Scientist: What are we starting from, and how does it sit?

Colleague: It is a helical minibinder of 78 residues against a capsid protein from Floricoccus tropicus, possibly just one domain of it.

Scientist: These are the sequences.

Target: MDFIHQLVTNINENAELPLKSIIGYLKPQESLVCYPLVGSKVIKAYYDDSKDREINLEFAMKSDDQKRIHETLWKLQNYLEELEELISDDSSFSFDGINITNTPFVNQIDDKGNYIFMLDIKAKITTYKKEKN

Starting binder: DDEIEELYEKINELLDELRIRFDEAEEDGGEGNEELAEKYRNAFFYYKKRLNAASGGSEDELEELAEEFLESFEELAN

Colleague: The binder's first two helices lie across target strands and loops, including Y25 to P28 and Y35 to G39. All structures and binding effects here are computed, with no experimental test.

Scientist: Take the binder mutation E5→Q. In helix 1, E5 forms a salt bridge with target K27.

Colleague: It is predicted to be harmless, but no gain. Neutral Q5 only grazes K27, so that charge pair seems to matter little.

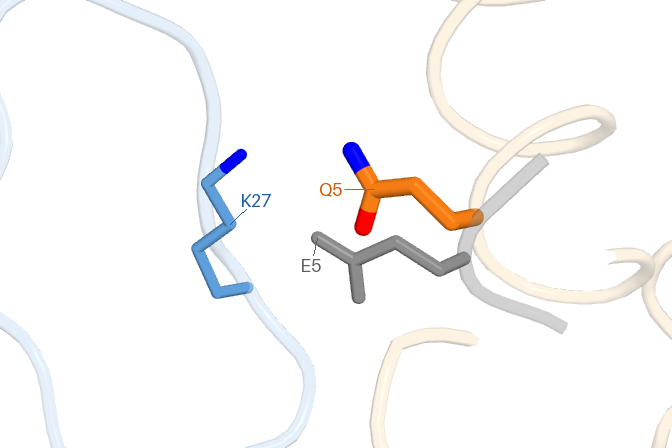
E5→Q beside target K27, with the old side chain gray, the new one orange and target residues blue. Throughout, dashed lines are the polar contacts of just the one model drawn; only those that persist from model to model count as bonds in the text.

Scientist: What about L15→T? That helix 1 leucine rests against target Y25.

Colleague: It ranks far lower, and the binder has no reliable placement. Smaller, more polar threonine probably covers the ring poorly.

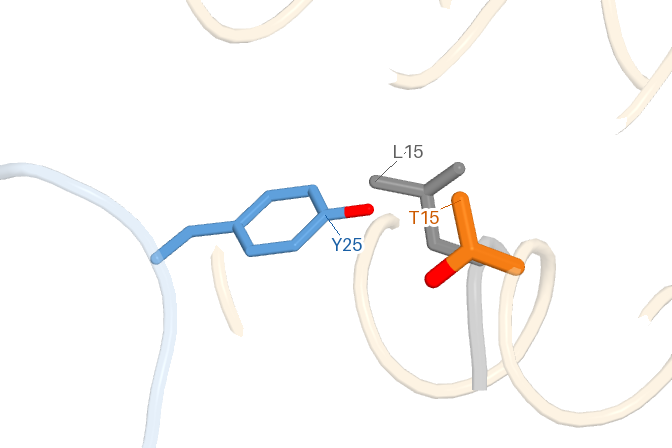
L15→T beside target Y25.

Scientist: Next come F22→K and F44→H together. F22, in helix 1, touches target V38 and G39; F44, in helix 2, touches target Y25, L37 and V38.

Colleague: The pair scores far below the start, with an uncertain pose. Polar groups may suit this greasy patch badly, though the two effects can't be separated.

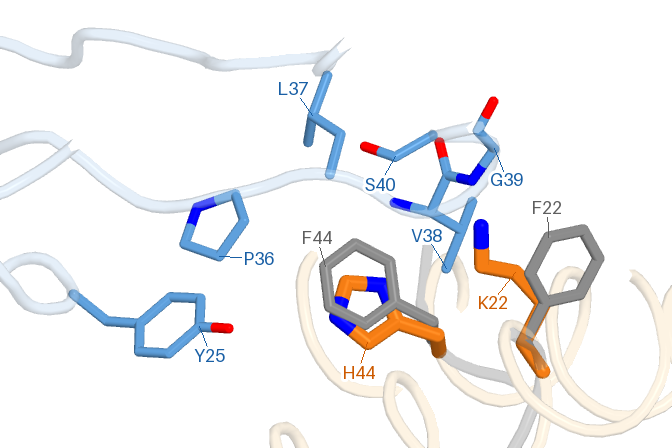
F22→K and F44→H laid onto the earlier pose, near target Y25 and P36 to S40.

Scientist: And D16→L, where the helix 1 aspartate hydrogen-bonds to target Y25?

Colleague: The modelled interaction gets weaker, and the docking becomes doubtful. Leucine's side chain cannot accept a hydrogen bond, which may be the cost.

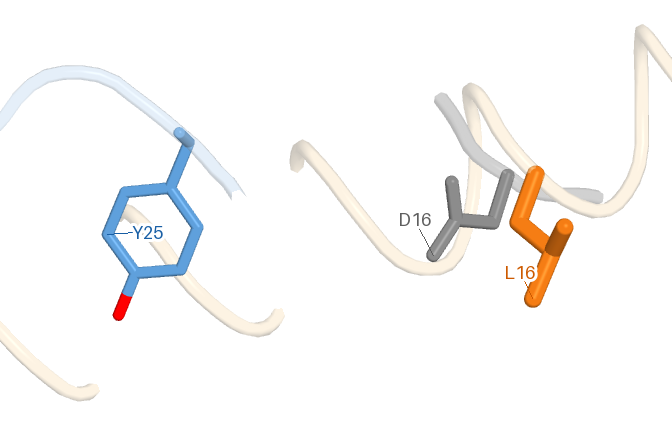
D16→L beside target Y25.

Scientist: In helix 2, K48 lies against target Y35 and forms a salt bridge with target E58. What does K48→L do?

Colleague: It is predicted to be helpful and becomes the running best. L48 contacts both target Y25 and Y35, and binder D16 settles against Y25, although binder N52 loses its hydrogen bond to target Q108. Nonpolar contact with two rings apparently outweighs the salt bridge.

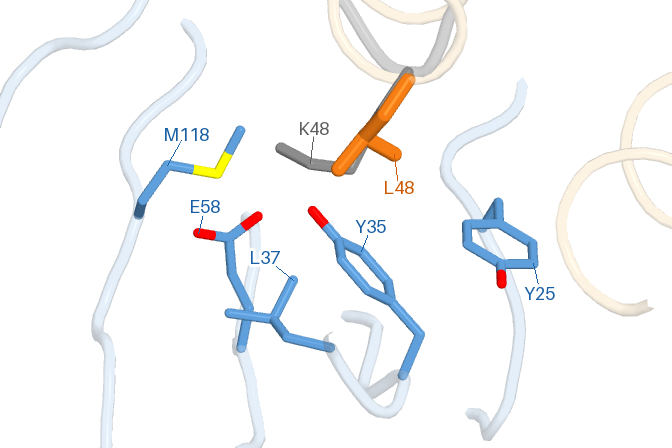
K48→L among target Y25, Y35, L37, E58 and M118.

Scientist: Building on that, consider F44→L with L48→I. F44 now touches target L37 and V38, and L48 the two tyrosines.

Colleague: That ranks far lower. I48 keeps both tyrosines, but L44 finds no stable contact. Binder Y8 gains target L26, while binder D16 and R19 stop packing against target Y25 and V38, respectively. I suspect position 44, but this step doesn't isolate it.

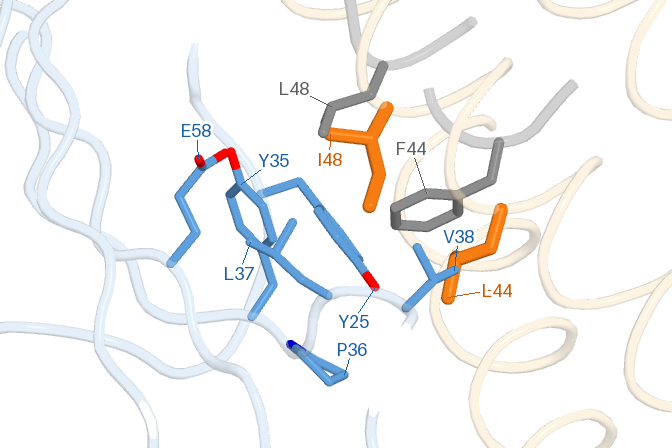
F44→L and L48→I near target Y25, Y35 to V38 and E58.

Scientist: How about Y8→V with F22→V? Y8, in helix 1, covers target K27 and P28, and F22 covers target V38 and G39.

Colleague: This scores below the running best. V8 just brushes target L26, and V22 keeps only V38. New contacts from binder L51 and N52 to target Y25 and L26 don't compensate. Lost ring surface at either position could be responsible.

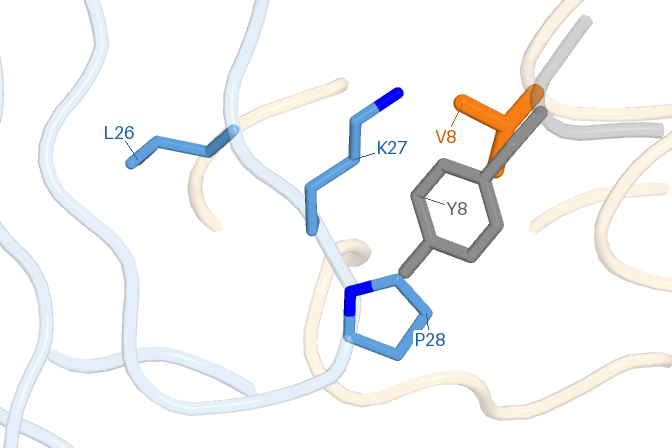
Y8→V near target L26, K27 and P28.

Scientist: Then K49→L, in helix 2, where the lysine hardly reaches target Q108?

Colleague: The modelled interaction gets much weaker. Yet L49 makes a backbone hydrogen bond with Q108, and binder G57 makes one with target D111. The contacts don't explain the drop.

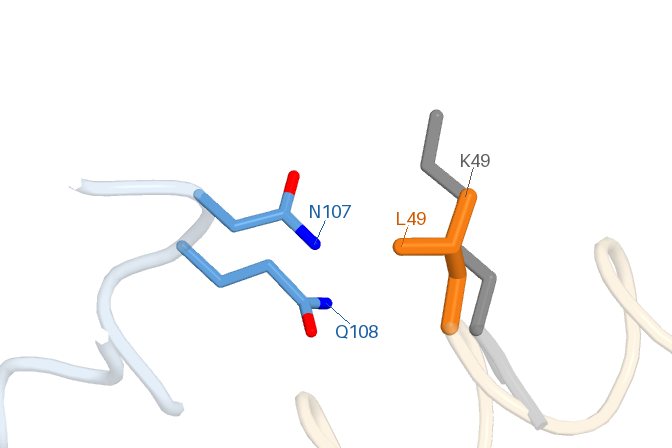
K49→L near target N107 and Q108.

Scientist: What happens with F44→M, at the ring lying on target L37 and V38?

Colleague: It is predicted to be very harmful, leaving no dependable pose. Methionine is nonpolar but flexible, so a flat, rigid shape may count here.

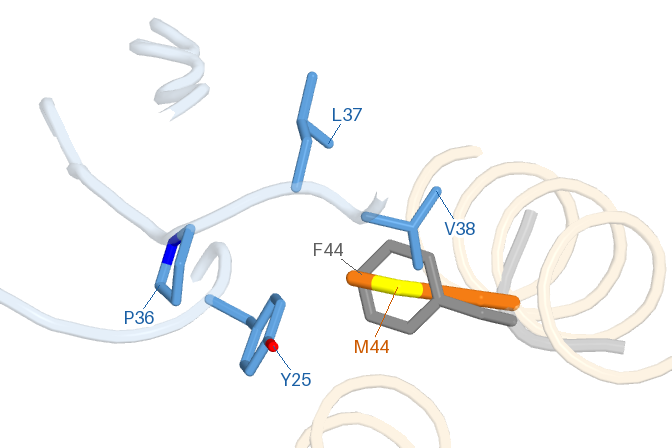
F44→M near target Y25, P36, L37 and V38.

Scientist: And Y8→H, replacing the ring over target K27 and P28?

Colleague: It ranks about level. H8 still touches K27 and hydrogen-bonds to the backbone of target L26, perhaps offsetting the lost P28 contact.

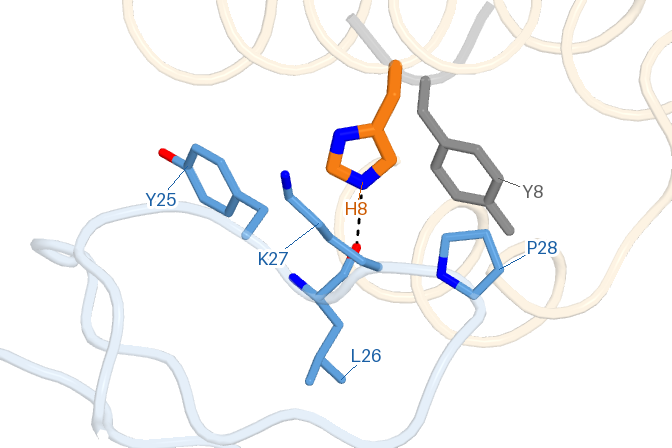
Y8→H near target Y25 to P28.

Scientist: E5→D shortens the acid that pairs with target K27. Does that matter?

Colleague: The modelled interaction is essentially unchanged. D5 holds no lasting target contact, again suggesting the salt bridge is dispensable.

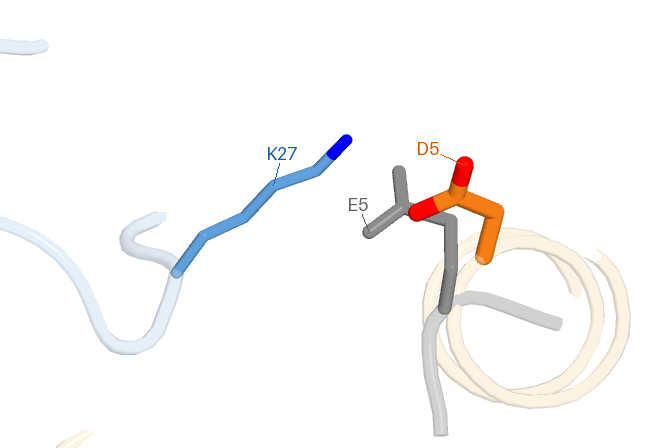
E5→D beside target K27.

Scientist: Now take F44→L alone, at the contact with target L37 and V38.

Colleague: It scores far below the running best, with no trustworthy pose. So this mutation is damaging even without L48→I. Leucine presumably can't fill the ring's space.

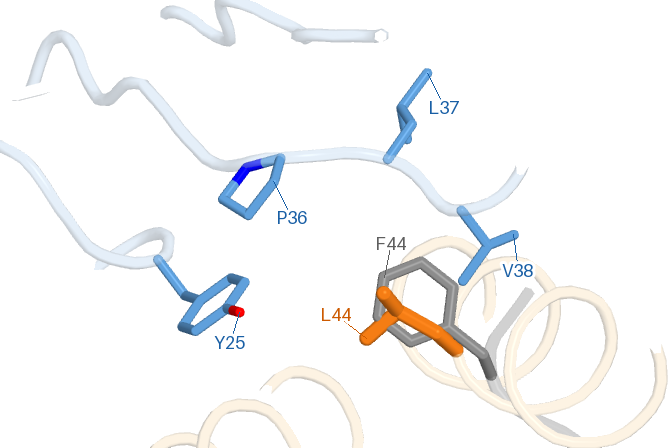
F44→L near target Y25, P36, L37 and V38.

Scientist: What of F22→Y, where the ring meets target V38 and G39?

Colleague: The modelled interaction gets stronger, making this the running best. Y22 touches the same two residues, so the contacts leave the gain unexplained. Tyrosine may suit a partly exposed spot, keeping the ring while offering water a hydroxyl.

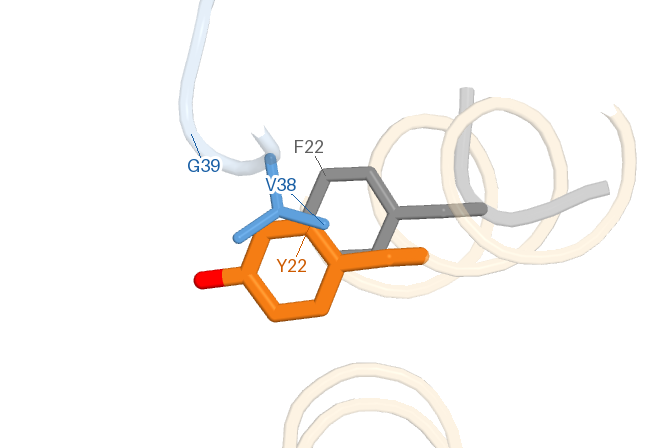
F22→Y beside target V38 and G39.

Scientist: Next are D16→E and R19→K, both in helix 1. D16 packs against and hydrogen-bonds to target Y25, and R19 spans target P36, L37 and V38.

Colleague: Together they rank far lower. E16 keeps the hydrogen bond but not the packing, K19 loses L37, and binder D23 loses a hydrogen bond to the target G39 backbone. Both charges are preserved, so fit is the likelier problem, at either position.

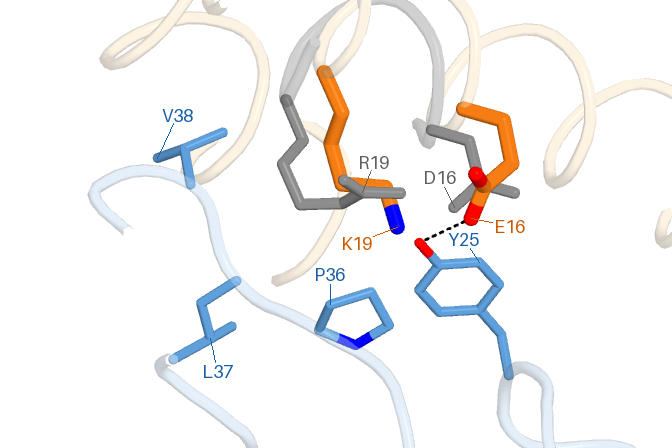
D16→E and R19→K near target Y25, P36, L37 and V38.

Scientist: And N12→S? That helix 1 asparagine leans on target Y25.

Colleague: It is predicted to be neutral. S12 still reaches Y25, and binder N52 picks up target L26. A smaller polar residue seems sufficient.

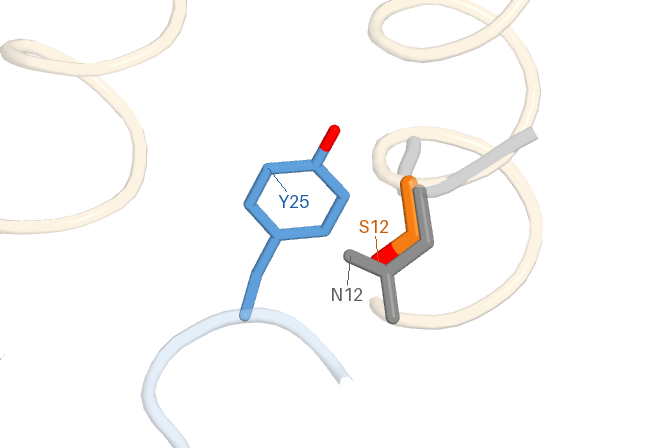
N12→S beside target Y25.

Scientist: Suppose we pair R19→S with L51→F. R19 covers target P36 to V38, while L51, in helix 2, only skims target Y25 and L26.

Colleague: That scores about the same as the running best, which stays. S19 scarcely meets V38, but F51 packs against Y25, and binder G56 gains a backbone hydrogen bond with target D111. Binder E5 and D23 lose their bonds to target K27 and G39. Gains may cancel losses, or R19 may matter less than its contacts suggest.

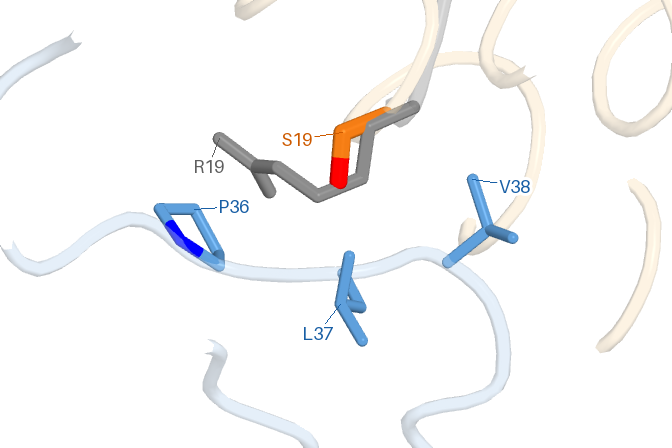
R19→S near target P36, L37 and V38.

Scientist: What about L15→A with A53→E? L15 sits on target Y25, and A53, in helix 2, lightly touches target Q108, D110 and D111.

Colleague: The combination is predicted to be very harmful, and the pose is unresolved. Alanine could leave Y25 uncovered, as threonine may have, or glutamate could repel the two aspartates.

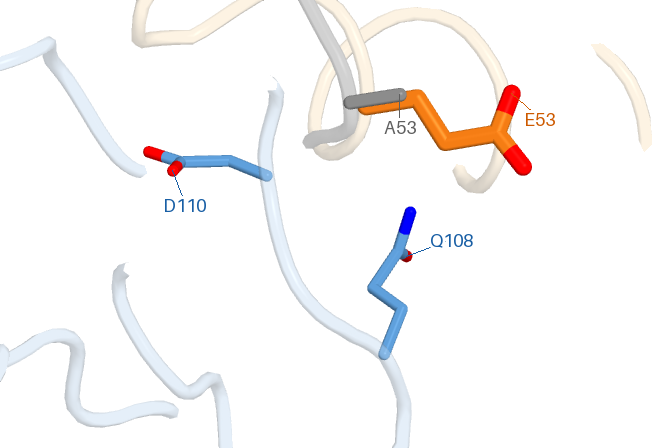
A53→E laid onto the earlier pose, near target Q108 and D110.

Scientist: Consider K49→R with E61→S. K49 now has a backbone hydrogen bond with target Q108, and E61, in helix 3, sits near the like-charged target D111.

Colleague: This ranks higher and becomes the running best. R49 keeps that bond, forms a salt bridge with target E58, and packs against target Q108 and M118. S61 only grazes D111, while binder S55 gains target L26 and binder G56 a backbone hydrogen bond with D111. Arginine's reach and relieved repulsion could both contribute, but neither is isolated.

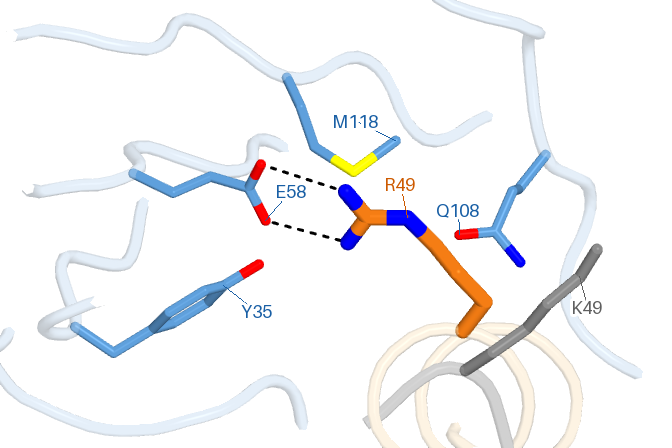
K49→R among target Y35, E58, Q108 and M118.

Scientist: Which design comes out best overall?

Colleague: That one, carrying F22→Y, K48→L, K49→R and E61→S. It scores far above the start, with a confidently modelled interface.

Final binder: DDEIEELYEKINELLDELRIRYDEAEEDGGEGNEELAEKYRNAFFYYLRRLNAASGGSEDSLEELAEEFLESFEELAN

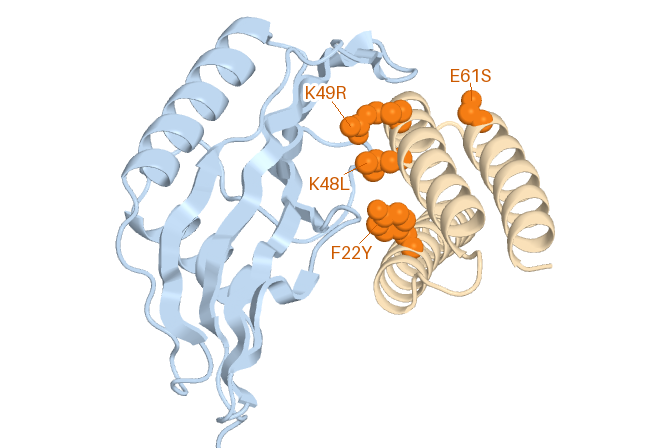
The final complex, with the target pale blue, the binder pale orange and the side chains that differ from the start as orange spheres.

Scientist: So what does this target want from a binder?

Colleague: The predictions favor close nonpolar cover of target Y25, Y35, L37 and V38. On the binder, that means leucine at 15 and 48, phenylalanine at 44 and tyrosine at 22, with aspartate at 16 hydrogen-bonding to target Y25. Toward target E58 and D111, they favor arginine at binder 49 together with neutral serine at 61. Binder positions 5 and 12 tolerate the changes tried, and 8 accepts histidine.

They argue against shrinking binder L15, replacing F44 even with leucine or methionine, putting leucine at 16 or 49, or combining D16→E with R19→K. Acidic side chains near target D110 and D111 also look unfavorable, though that evidence comes only from paired mutations.